A tyrosine on a β-strand marked the binding site on the target, a glutaredoxin domain-containing protein from Stephania (the sequence may represent a single domain). The binder was a nanobody, numbered here sequentially along its chain. All structures and effects on binding were estimates from structure prediction, not measurements.

Target sequence: MRLLRSGGGDTGVVIFSKSTCCMCHTVKVLFEGIGVHPIVHEIDQISNEGKNIEKALMALAAGSGSTAAVPAVFIGGAYVGSTNEVMSMHLGGSLLPLLL

Starting nanobody: QVQLVESGGGSVQAGGSLRLSCAASGYTYSNRTIAWFRQAPGKGDERVAVISIRFGYTNYADSVKGRFTISQDNAKNTVYLQMNSLKPEDTALYYCASFNYSPESKLTANWGQGTQVTVSS

Folding the sequences together gives this model.
Amino acid sequence: MRLLRSGGGDTGVVIFSKSTCCMCHTVKVLFEGIGVHPIVHEIDQISNEGKNIEKALMALAAGSGSTAAVPAVFIGGAYVGSTNEVMSMHLGGSLLPLLL
Amino acid sequence: QVQLVESGGGSVQAGGSLRLSCAASGYTYSNRTIAWFRQAPGKGDERVAVISIRFGYTNYADSVKGRFTISQDNAKNTVYLQMNSLKPEDTALYYCASFNYSPESKLTANWGQGTQVTVSS
Repeated sequence: MRLLRSGGGDTGVVIFSKSTCCMCHTVKVLFEGIGVHPIVHEIDQISNEGKNIEKALMALAAGSGSTAAVPAVFIGGAYVGSTNEVMSMHLGGSLLPLLL
Repeated sequence: QVQLVESGGGSVQAGGSLRLSCAASGYTYSNRTIAWFRQAPGKGDERVAVISIRFGYTNYADSVKGRFTISQDNAKNTVYLQMNSLKPEDTALYYCASFNYSPESKLTANWGQGTQVTVSS
């Protein structure tokens, strides 16, 4: 097993989440299962700044038919998608190369 | 402060092509996410395409997949949207945005003003 990476760096995983979001937990567990510790930002626990973050995430998600801002996954500072995008990358074998 | 300027909009007939540009000033693109959005009259915003500058990773809305291509020229700090096989339903104000993650500010966004695309039947 490879050593777990710290989140938030150039190649780190960041998940924007809400405390009540079931799919956000699923995505977190996916990364942990492949040996990555993501940084999780629960935007419903962030006062005023959380609302602005949510607006930006809603905009990013709008093209995929989603009505939810979270989960939103960033790898190495770059947005890669929500649950469906991350699961598709994982199943297709393209997720792990972004983490290395 | 980041400034984004779109260009390349205009009128074309259905089946035509256009290339939009999103030029940035005031920063390097290396860790940013650039996305194209569109707003059609009476509709909400749609995120059309996104590119991670660092990795070249791209993702497209289903409505444009196979017809639109997002690309980058890092020497010019510019992201392009090549739009082929245009349809009247592609008529919209197209605008780009830059999204930056940092541990301090979490997520910040900078928005362009937009360029109009009109596709006639």

Initially, Thr33 in the binder's CDR1 lay against that tyrosine, Tyr79, and hydrogen-bonded to its backbone. CDR2 reached the target's Asp10, Ala78, Val80 and Met89. CDR3 covered the target's strand residues Val14, Phe16, His41 and Phe74 and, with the framework, a helix bearing Ile53, Ala56, Leu57 and Leu60. Each design was compared with the baseline, the best sequence up to that point.

Given Phe55→Asn and Pro103→Arg, the first design was expected to surpass the starting nanobody in binding. In CDR2, residue 55 moved from the target's Gly76 and Ala78 to Leu98, while in CDR3, Arg103 reached the target's Ile39, where proline had made no lasting contact. The binder's Ser52 also gained a hydrogen bond to the backbone of target Tyr79. Neither mutation could be credited alone, and both entered the baseline.

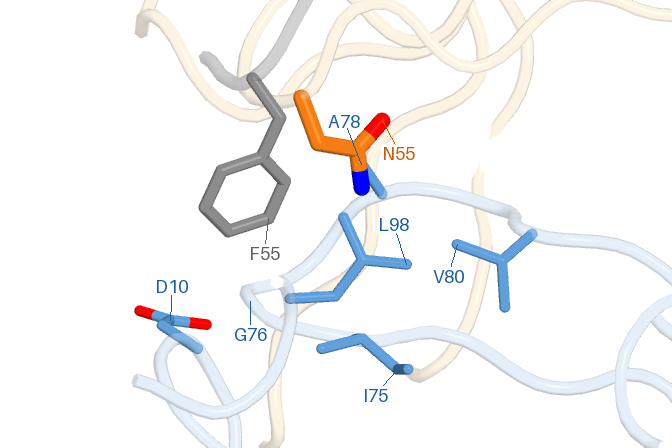
Phe55→Asn near target Gly76, Ala78 and Leu98, with the old side chain gray, the new one orange and target residues blue. Here and below, any dashes link polar atoms that lie close in one sampled model; some don't hold up in repeat predictions, and the text doesn't count them.

Carrying Ser52→Ile and Asn100→Lys, the modelled complex appeared less stable than the baseline. Isoleucine met the target's Val80 but, lacking a hydroxyl, gave up serine's hydrogen bond to the Tyr79 backbone. Lys100 in CDR3 only grazed the target. The binder's Tyr57 also left target Tyr79 and Val80, suggesting a looser hold on that strand.

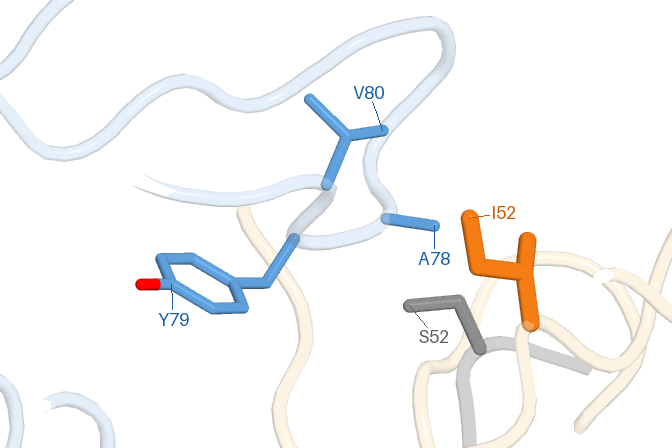
Ser52→Ile beside target Ala78, Tyr79 and Val80.

With Thr33→Ser, Tyr101→His and Arg103→Pro, the binder was predicted to grip the target far worse, and could not be placed reliably. In the baseline, Tyr101 of CDR3 had lain across the target's Val14, Phe16 and His41, hydrogen-bonding to the last. A smaller, more polar histidine might have covered this patch poorly, although the mutations' effects were inseparable.

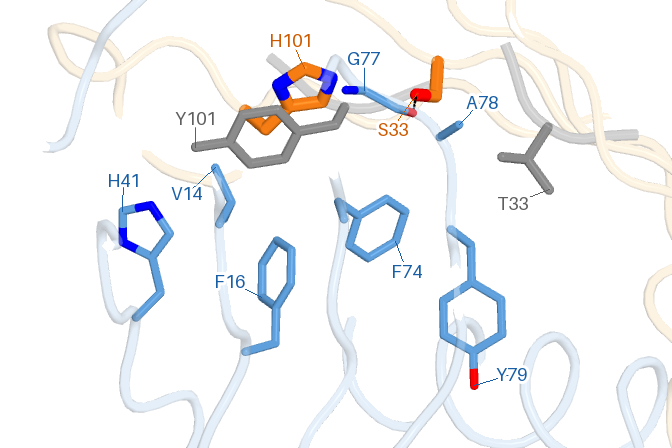
Tyr101→His and Thr33→Ser with target Phe16, His41, Phe74 and Tyr79.

Given Thr33→Asp and Tyr101→Phe, the variant was expected to fall far short of the baseline, again without a dependable binding geometry. Aspartate would have brought a charge against the target's Tyr79, and phenylalanine lacked the hydroxyl for bonding to its His41. Either could have been responsible.

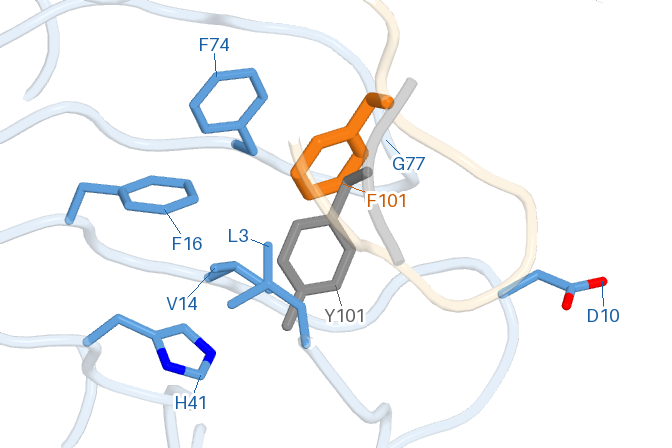
Tyr101→Phe among target Val14, Phe16, His41 and Phe74.

Carrying Arg54→Asn and Asn55→Tyr, the predicted complex appeared about as stable as the baseline, which was retained. Arg54 had only brushed the target, and asparagine made no persistent contact. Tyr55 kept the target's Leu98 and added Ile75 and Ala78, but contacts with its Ile39, Gly63 and Gly77 disappeared elsewhere, perhaps offsetting the gain.

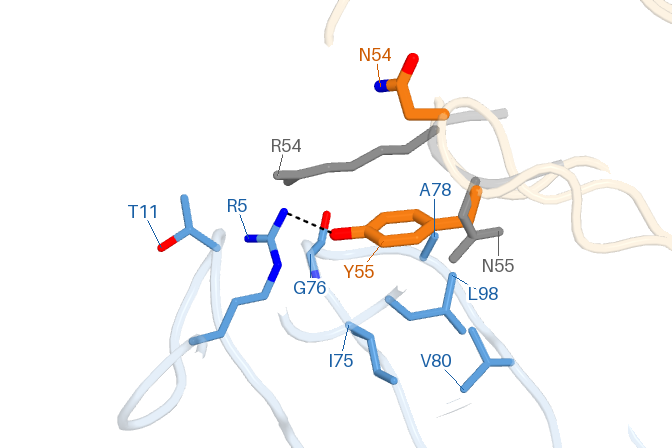
Asn55→Tyr and Arg54→Asn near target Ile75, Ala78 and Leu98.

With Val50→Tyr, Ser52→Ile and Asn100→Lys, the binder was predicted to grip better, and all three mutations were carried forward. Val50 in CDR2 had scarcely reached the target, whereas tyrosine lay against its Tyr79 and Val80 and hydrogen-bonded to the Val80 backbone. As in the second design, Ile52 met Val80, and the binder's Tyr101 gained target Phe74 and a backbone hydrogen bond with Gly77. That design had differed only in lacking Tyr50, so the tyrosine made the difference, probably by combining nonpolar surface with a polar tip suited to the strand's backbone.

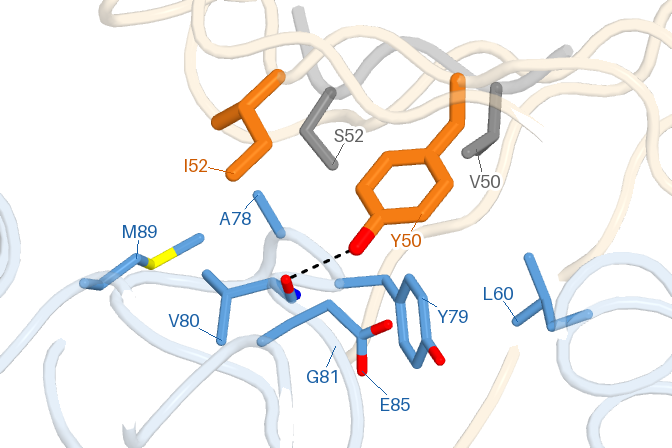
Ser52→Ile and Val50→Tyr against target Ala78, Tyr79 and Val80.

Given Tyr50→Pro, Asn59→Phe and Leu107→Phe, predicted binding fell far below the baseline. Pro50 lost the tyrosine's packing and hydrogen bond. Phe59 in CDR2 met the target's Glu85, while Phe107 in CDR3 exchanged target Ile53 for Phe16 and Leu60. The added aromatic contacts apparently did not compensate for releasing the strand.

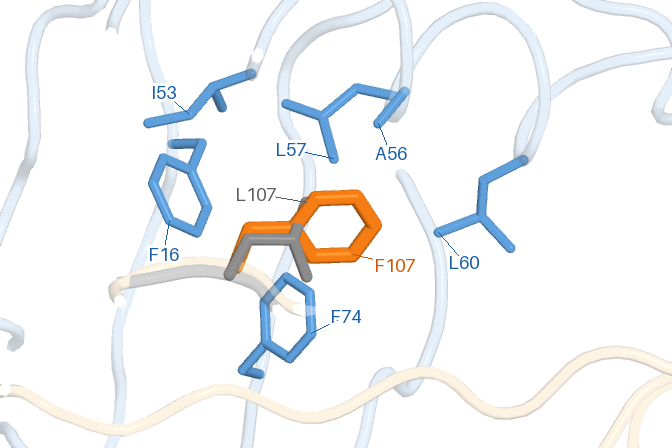
Leu107→Phe among target Phe16, Ile53, Leu57, Leu60 and Phe74.

Carrying Thr33→Lys and Leu107→Phe, the modelled complex appeared far less stable, and its arrangement was uncertain. Leu107 had fitted among the target's Ile53, Ala56, Leu57 and Phe74. A rigid ring might have crowded that pocket, or the long, charged lysine might have disrupted the fit at target Tyr79.

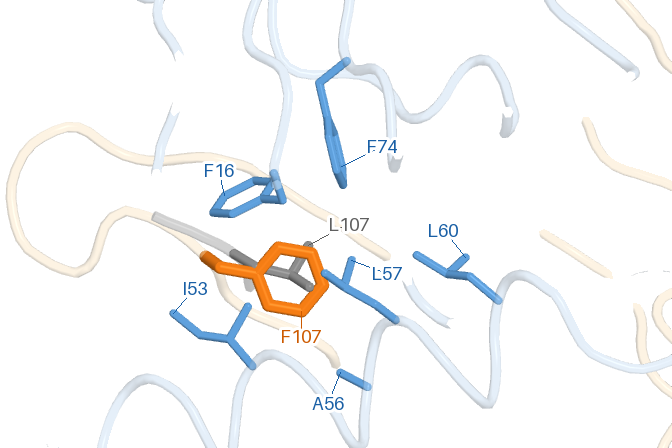
Leu107→Phe with target Ile53, Ala56, Leu57 and Phe74.

With Tyr57→Val and Lys106→Gly, the predicted grip was weaker. Tyr57 in CDR2 had touched the target's Met89, and Lys106 in CDR3 had rested on its Phe16, His41 and Ile53, presumably through its hydrocarbon stem. Neither replacement kept a stable contact, consistent with a loss of buried surface.

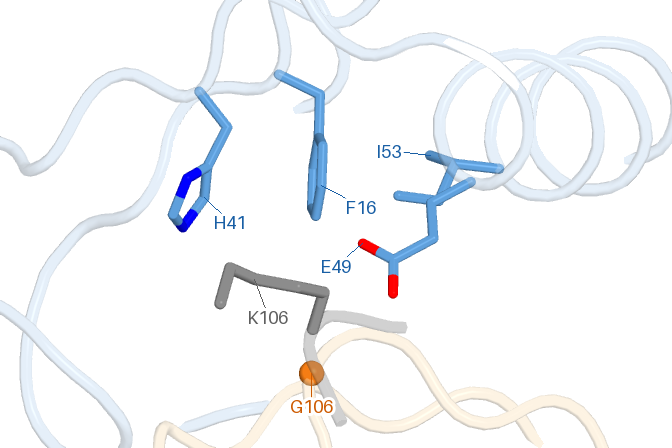
Lys106→Gly near target Phe16, His41 and Ile53.

Given Thr33→Ser and Tyr50→Val, the variant was expected to bind far less well than the baseline. Serine preserved both the packing on target Tyr79 and the hydrogen bond to its backbone. Valine only skimmed Tyr79 and lost the bond to target Val80, making position 50 the more visible defect.

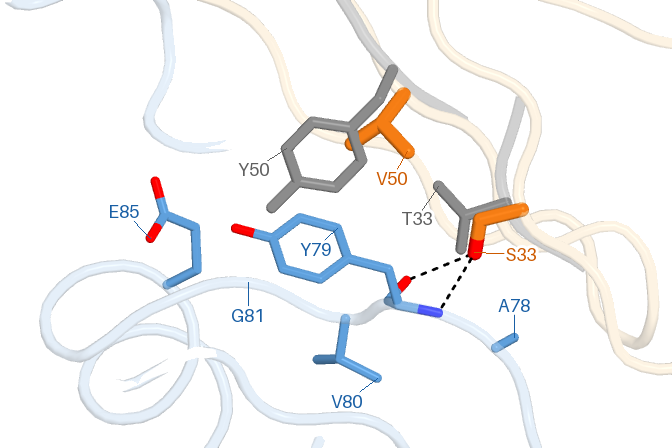
Thr33→Ser and Tyr50→Val beside target Tyr79 and Val80.

Carrying Tyr50→Thr, Phe99→Tyr and Ser105→His, the complex was computed to be far less stable. Threonine offered a hydroxyl but was apparently too short to reach the target strand. In CDR3, Tyr99 rested on target Leu60 as phenylalanine had, and residue 105 remained peripheral. A new salt bridge from the binder's Arg47 to target Glu85 did not rescue the design.

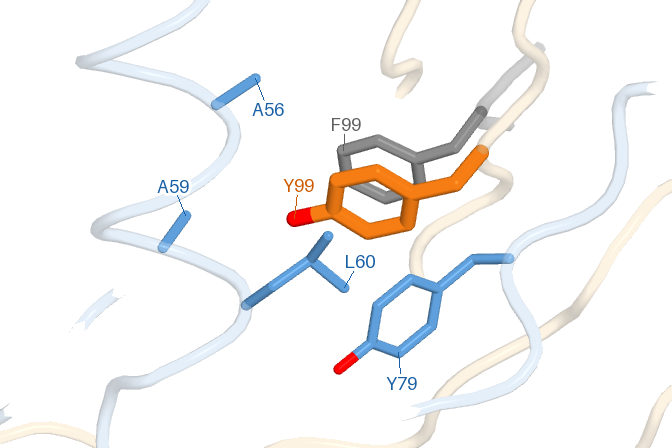
Phe99→Tyr near target Ala56, Ala59 and Leu60.

With Arg32→Phe, Tyr57→Asp and Arg103→Asp, the binder was predicted to grip far worse. Residue 32 in CDR1 stayed marginal, and Asp57 largely withdrew from the target's Met89, a poor partner for a carboxylate. Asp103 touched target Gly9 but lost the backbone hydrogen bond that Arg103 made to Asp10 in this baseline, possibly through charge repulsion. The binder's Lys106 also left target Phe16 and Ile53.

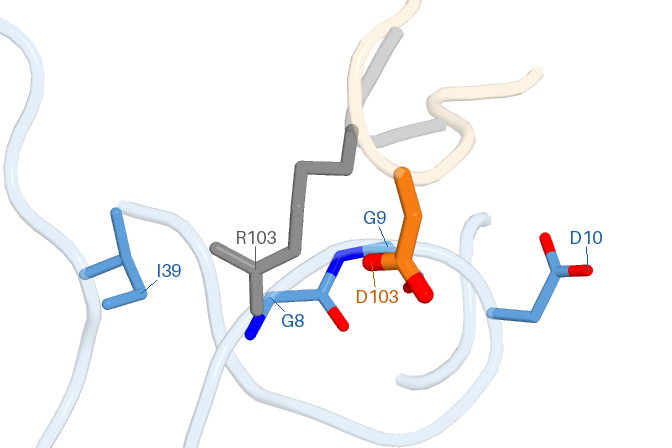
Arg103→Asp beside target Gly8, Gly9 and Asp10.

Given Thr33→Val and Arg54→Glu, the variant was expected to fall far short of the baseline, and no trustworthy placement emerged. Valine matched threonine's shape but could not offer a side-chain hydrogen bond to target Tyr79. Arg54 had by then contacted the target's Leu98 and its backbone while lying near Arg5. Glutamate removed that pairing of like charges, but any benefit was evidently outweighed.

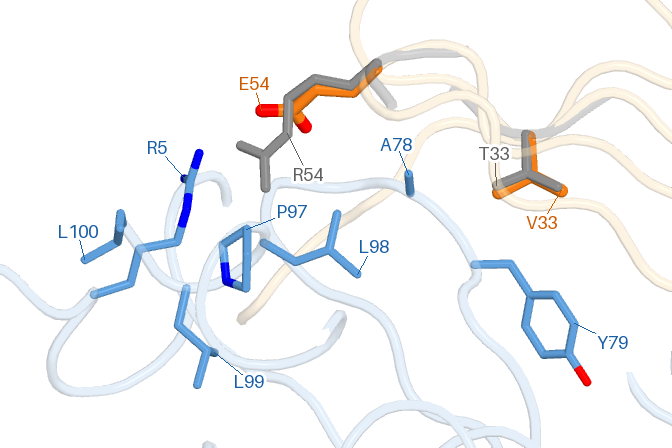
Arg54→Glu and Thr33→Val, laid onto the earlier design's pose, near target Arg5, Tyr79 and Leu98.

Carrying Tyr50→Val and Arg54→Gly, the modelled complex appeared less stable. Val50 no longer held the target's Tyr79 and Val80, and both Gly54 and the binder's Asn55 lost its Leu98. The decline was milder than when Tyr50→Val had accompanied Thr33→Ser, a difference the contacts did not explain.

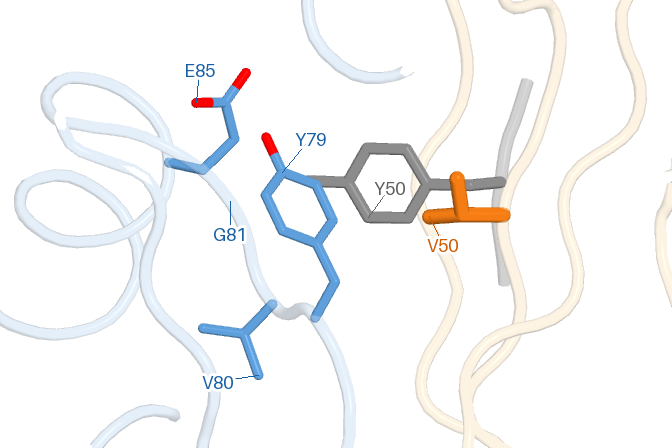
Tyr50→Val beside target Tyr79, Val80 and Gly81.

With Tyr50→Ile and Tyr101→Phe, the predicted grip was far weaker. Isoleucine made only glancing contact with the target's Tyr79 and Val80. Phe101 kept most of the tyrosine's packing and its backbone bond with target Gly77, but lost the hydrogen bond to His41. Nonpolar surface alone thus seemed insufficient at one or both positions.

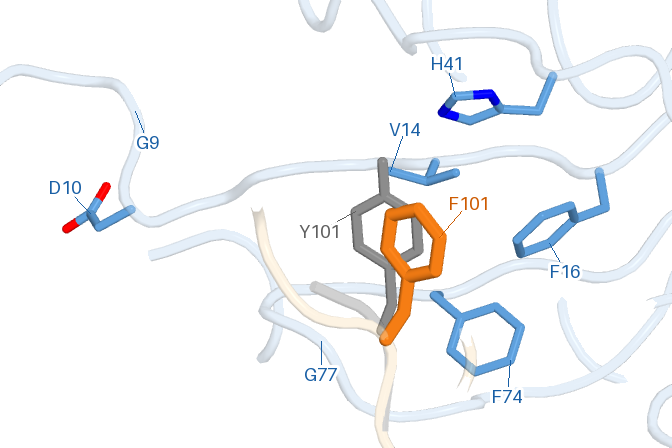
Tyr101→Phe among target Val14, Phe16, His41 and Gly77.

Given Asn59→Asp and Arg103→Tyr, the variant was expected to bind less well than the baseline. Tyr103 retained the backbone hydrogen bond to target Asp10, although without arginine's complementary charge. Asp59 placed a negative charge near the target's Glu85, which asparagine had only brushed. Less favorable electrostatics at either site could have accounted for the decline.

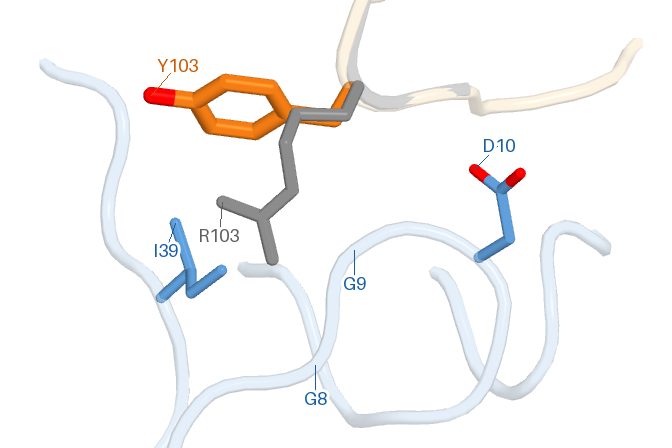
Arg103→Tyr beside target Gly9, Asp10 and Ile39.

Carrying Tyr50→Val, Lys100→Gln and Arg103→Pro, the predicted complex appeared far less stable. Val50 again failed to engage the target strand, while Gln100 was as marginal as lysine. Pro103, which has no backbone NH, lost the bond to target Asp10. A new hydrogen bond between the binder's Asn59 and target Glu85 was apparently little compensation.

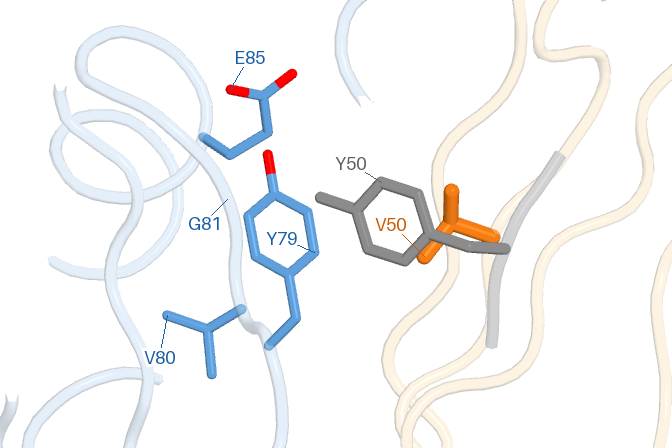
Tyr50→Val near target Tyr79, Val80 and Glu85.

With Ile52→Val and Tyr57→Pro, the binder was predicted to grip better, and this design became the baseline. The smaller Val52 kept the target's Val80 and added Ala78. Pro57 kept its Met89 and added Leu98, unlike the valine and aspartate tried earlier. The binder's Arg54 also no longer lay near target Arg5. Compact nonpolar residues may have seated CDR2 more closely, and proline may have stiffened it, but neither mutation was tested alone.

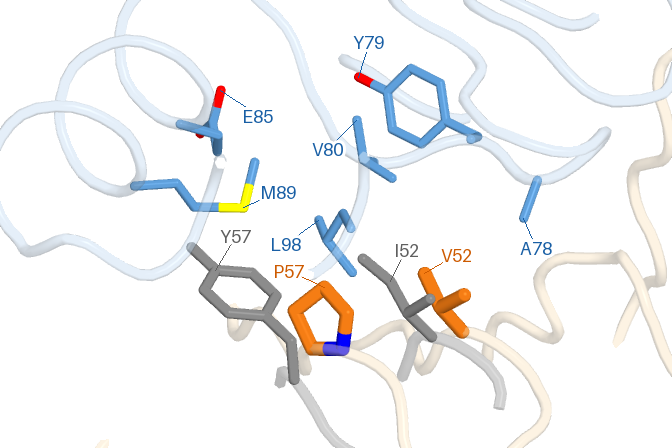
Ile52→Val and Tyr57→Pro against target Ala78, Val80, Met89 and Leu98.

Given Phe99→Ser and Ala109→Gly, the variant was expected to fall far short of the baseline, and its position on the target was unresolved. Phe99 had covered the target's helical Ala56 and Leu60, while Ala109 had only grazed Ala56. Serine probably left that hydrophobic face uncovered, and glycine may have loosened CDR3.

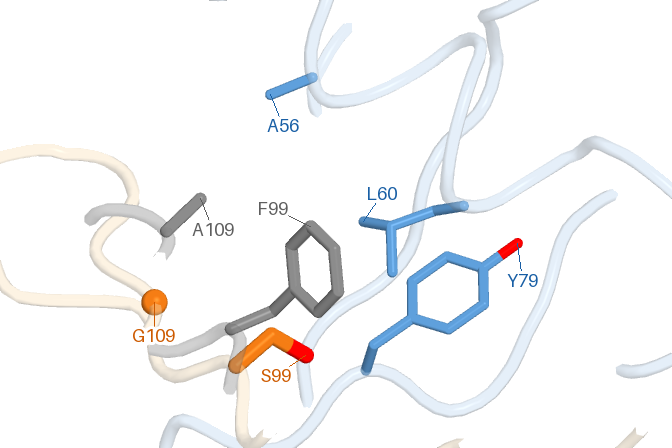
Phe99→Ser and Ala109→Gly near target Ala56, Leu60 and Tyr79.

The best design overall therefore differed from the start by Val50→Tyr, Ser52→Val, Phe55→Asn, Tyr57→Pro, Asn100→Lys and Pro103→Arg. It was predicted to bind far better than the starting nanobody, with a confidently modelled interface.

Final nanobody: QVQLVESGGGSVQAGGSLRLSCAASGYTYSNRTIAWFRQAPGKGDERVAYIVIRNGPTNYADSVKGRFTISQDNAKNTVYLQMNSLKPEDTALYYCASFKYSRESKLTANWGQGTQVTVSS

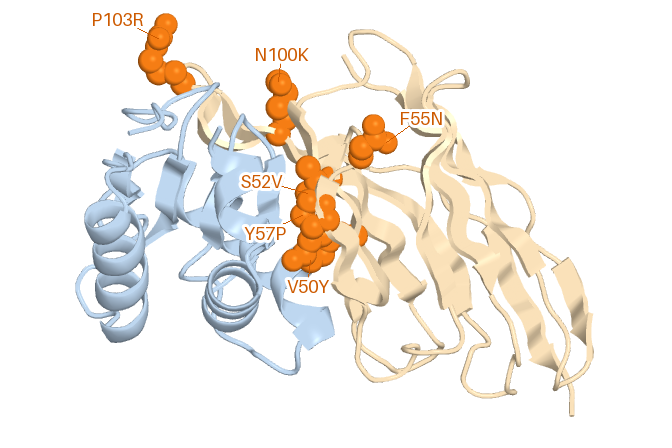
The whole final complex, with the target pale blue, the binder pale orange and side chains differing from the start as orange spheres.

The predictions favored a binder that joined hydrophobic packing to well-placed hydrogen bonds. The target's Tyr79–Val80 strand was best served by a small hydroxyl-bearing threonine at binder position 33 and a long-reaching tyrosine at 50, the most clearly supported choice. Beside them, compact nonpolar Val52 and Pro57 suited target Ala78, Val80, Met89 and Leu98. In CDR3, Tyr101 covered the target's Val14, Phe16 and Phe74 while bonding to His41 and Gly77, and Lys106 lay alongside. The target helix from Ile53 to Leu60 favored the binder's hydrophobic Phe99 and Leu107.

The predictions disfavored shortening binder residue 50, replacing Thr33 or Tyr101, enlarging Leu107, stripping the side chains at 99 or 106, and adding acidic residues near the target's Asp10, Glu85 or Met89. Because these mutations came in combinations, their individual costs remained inferences.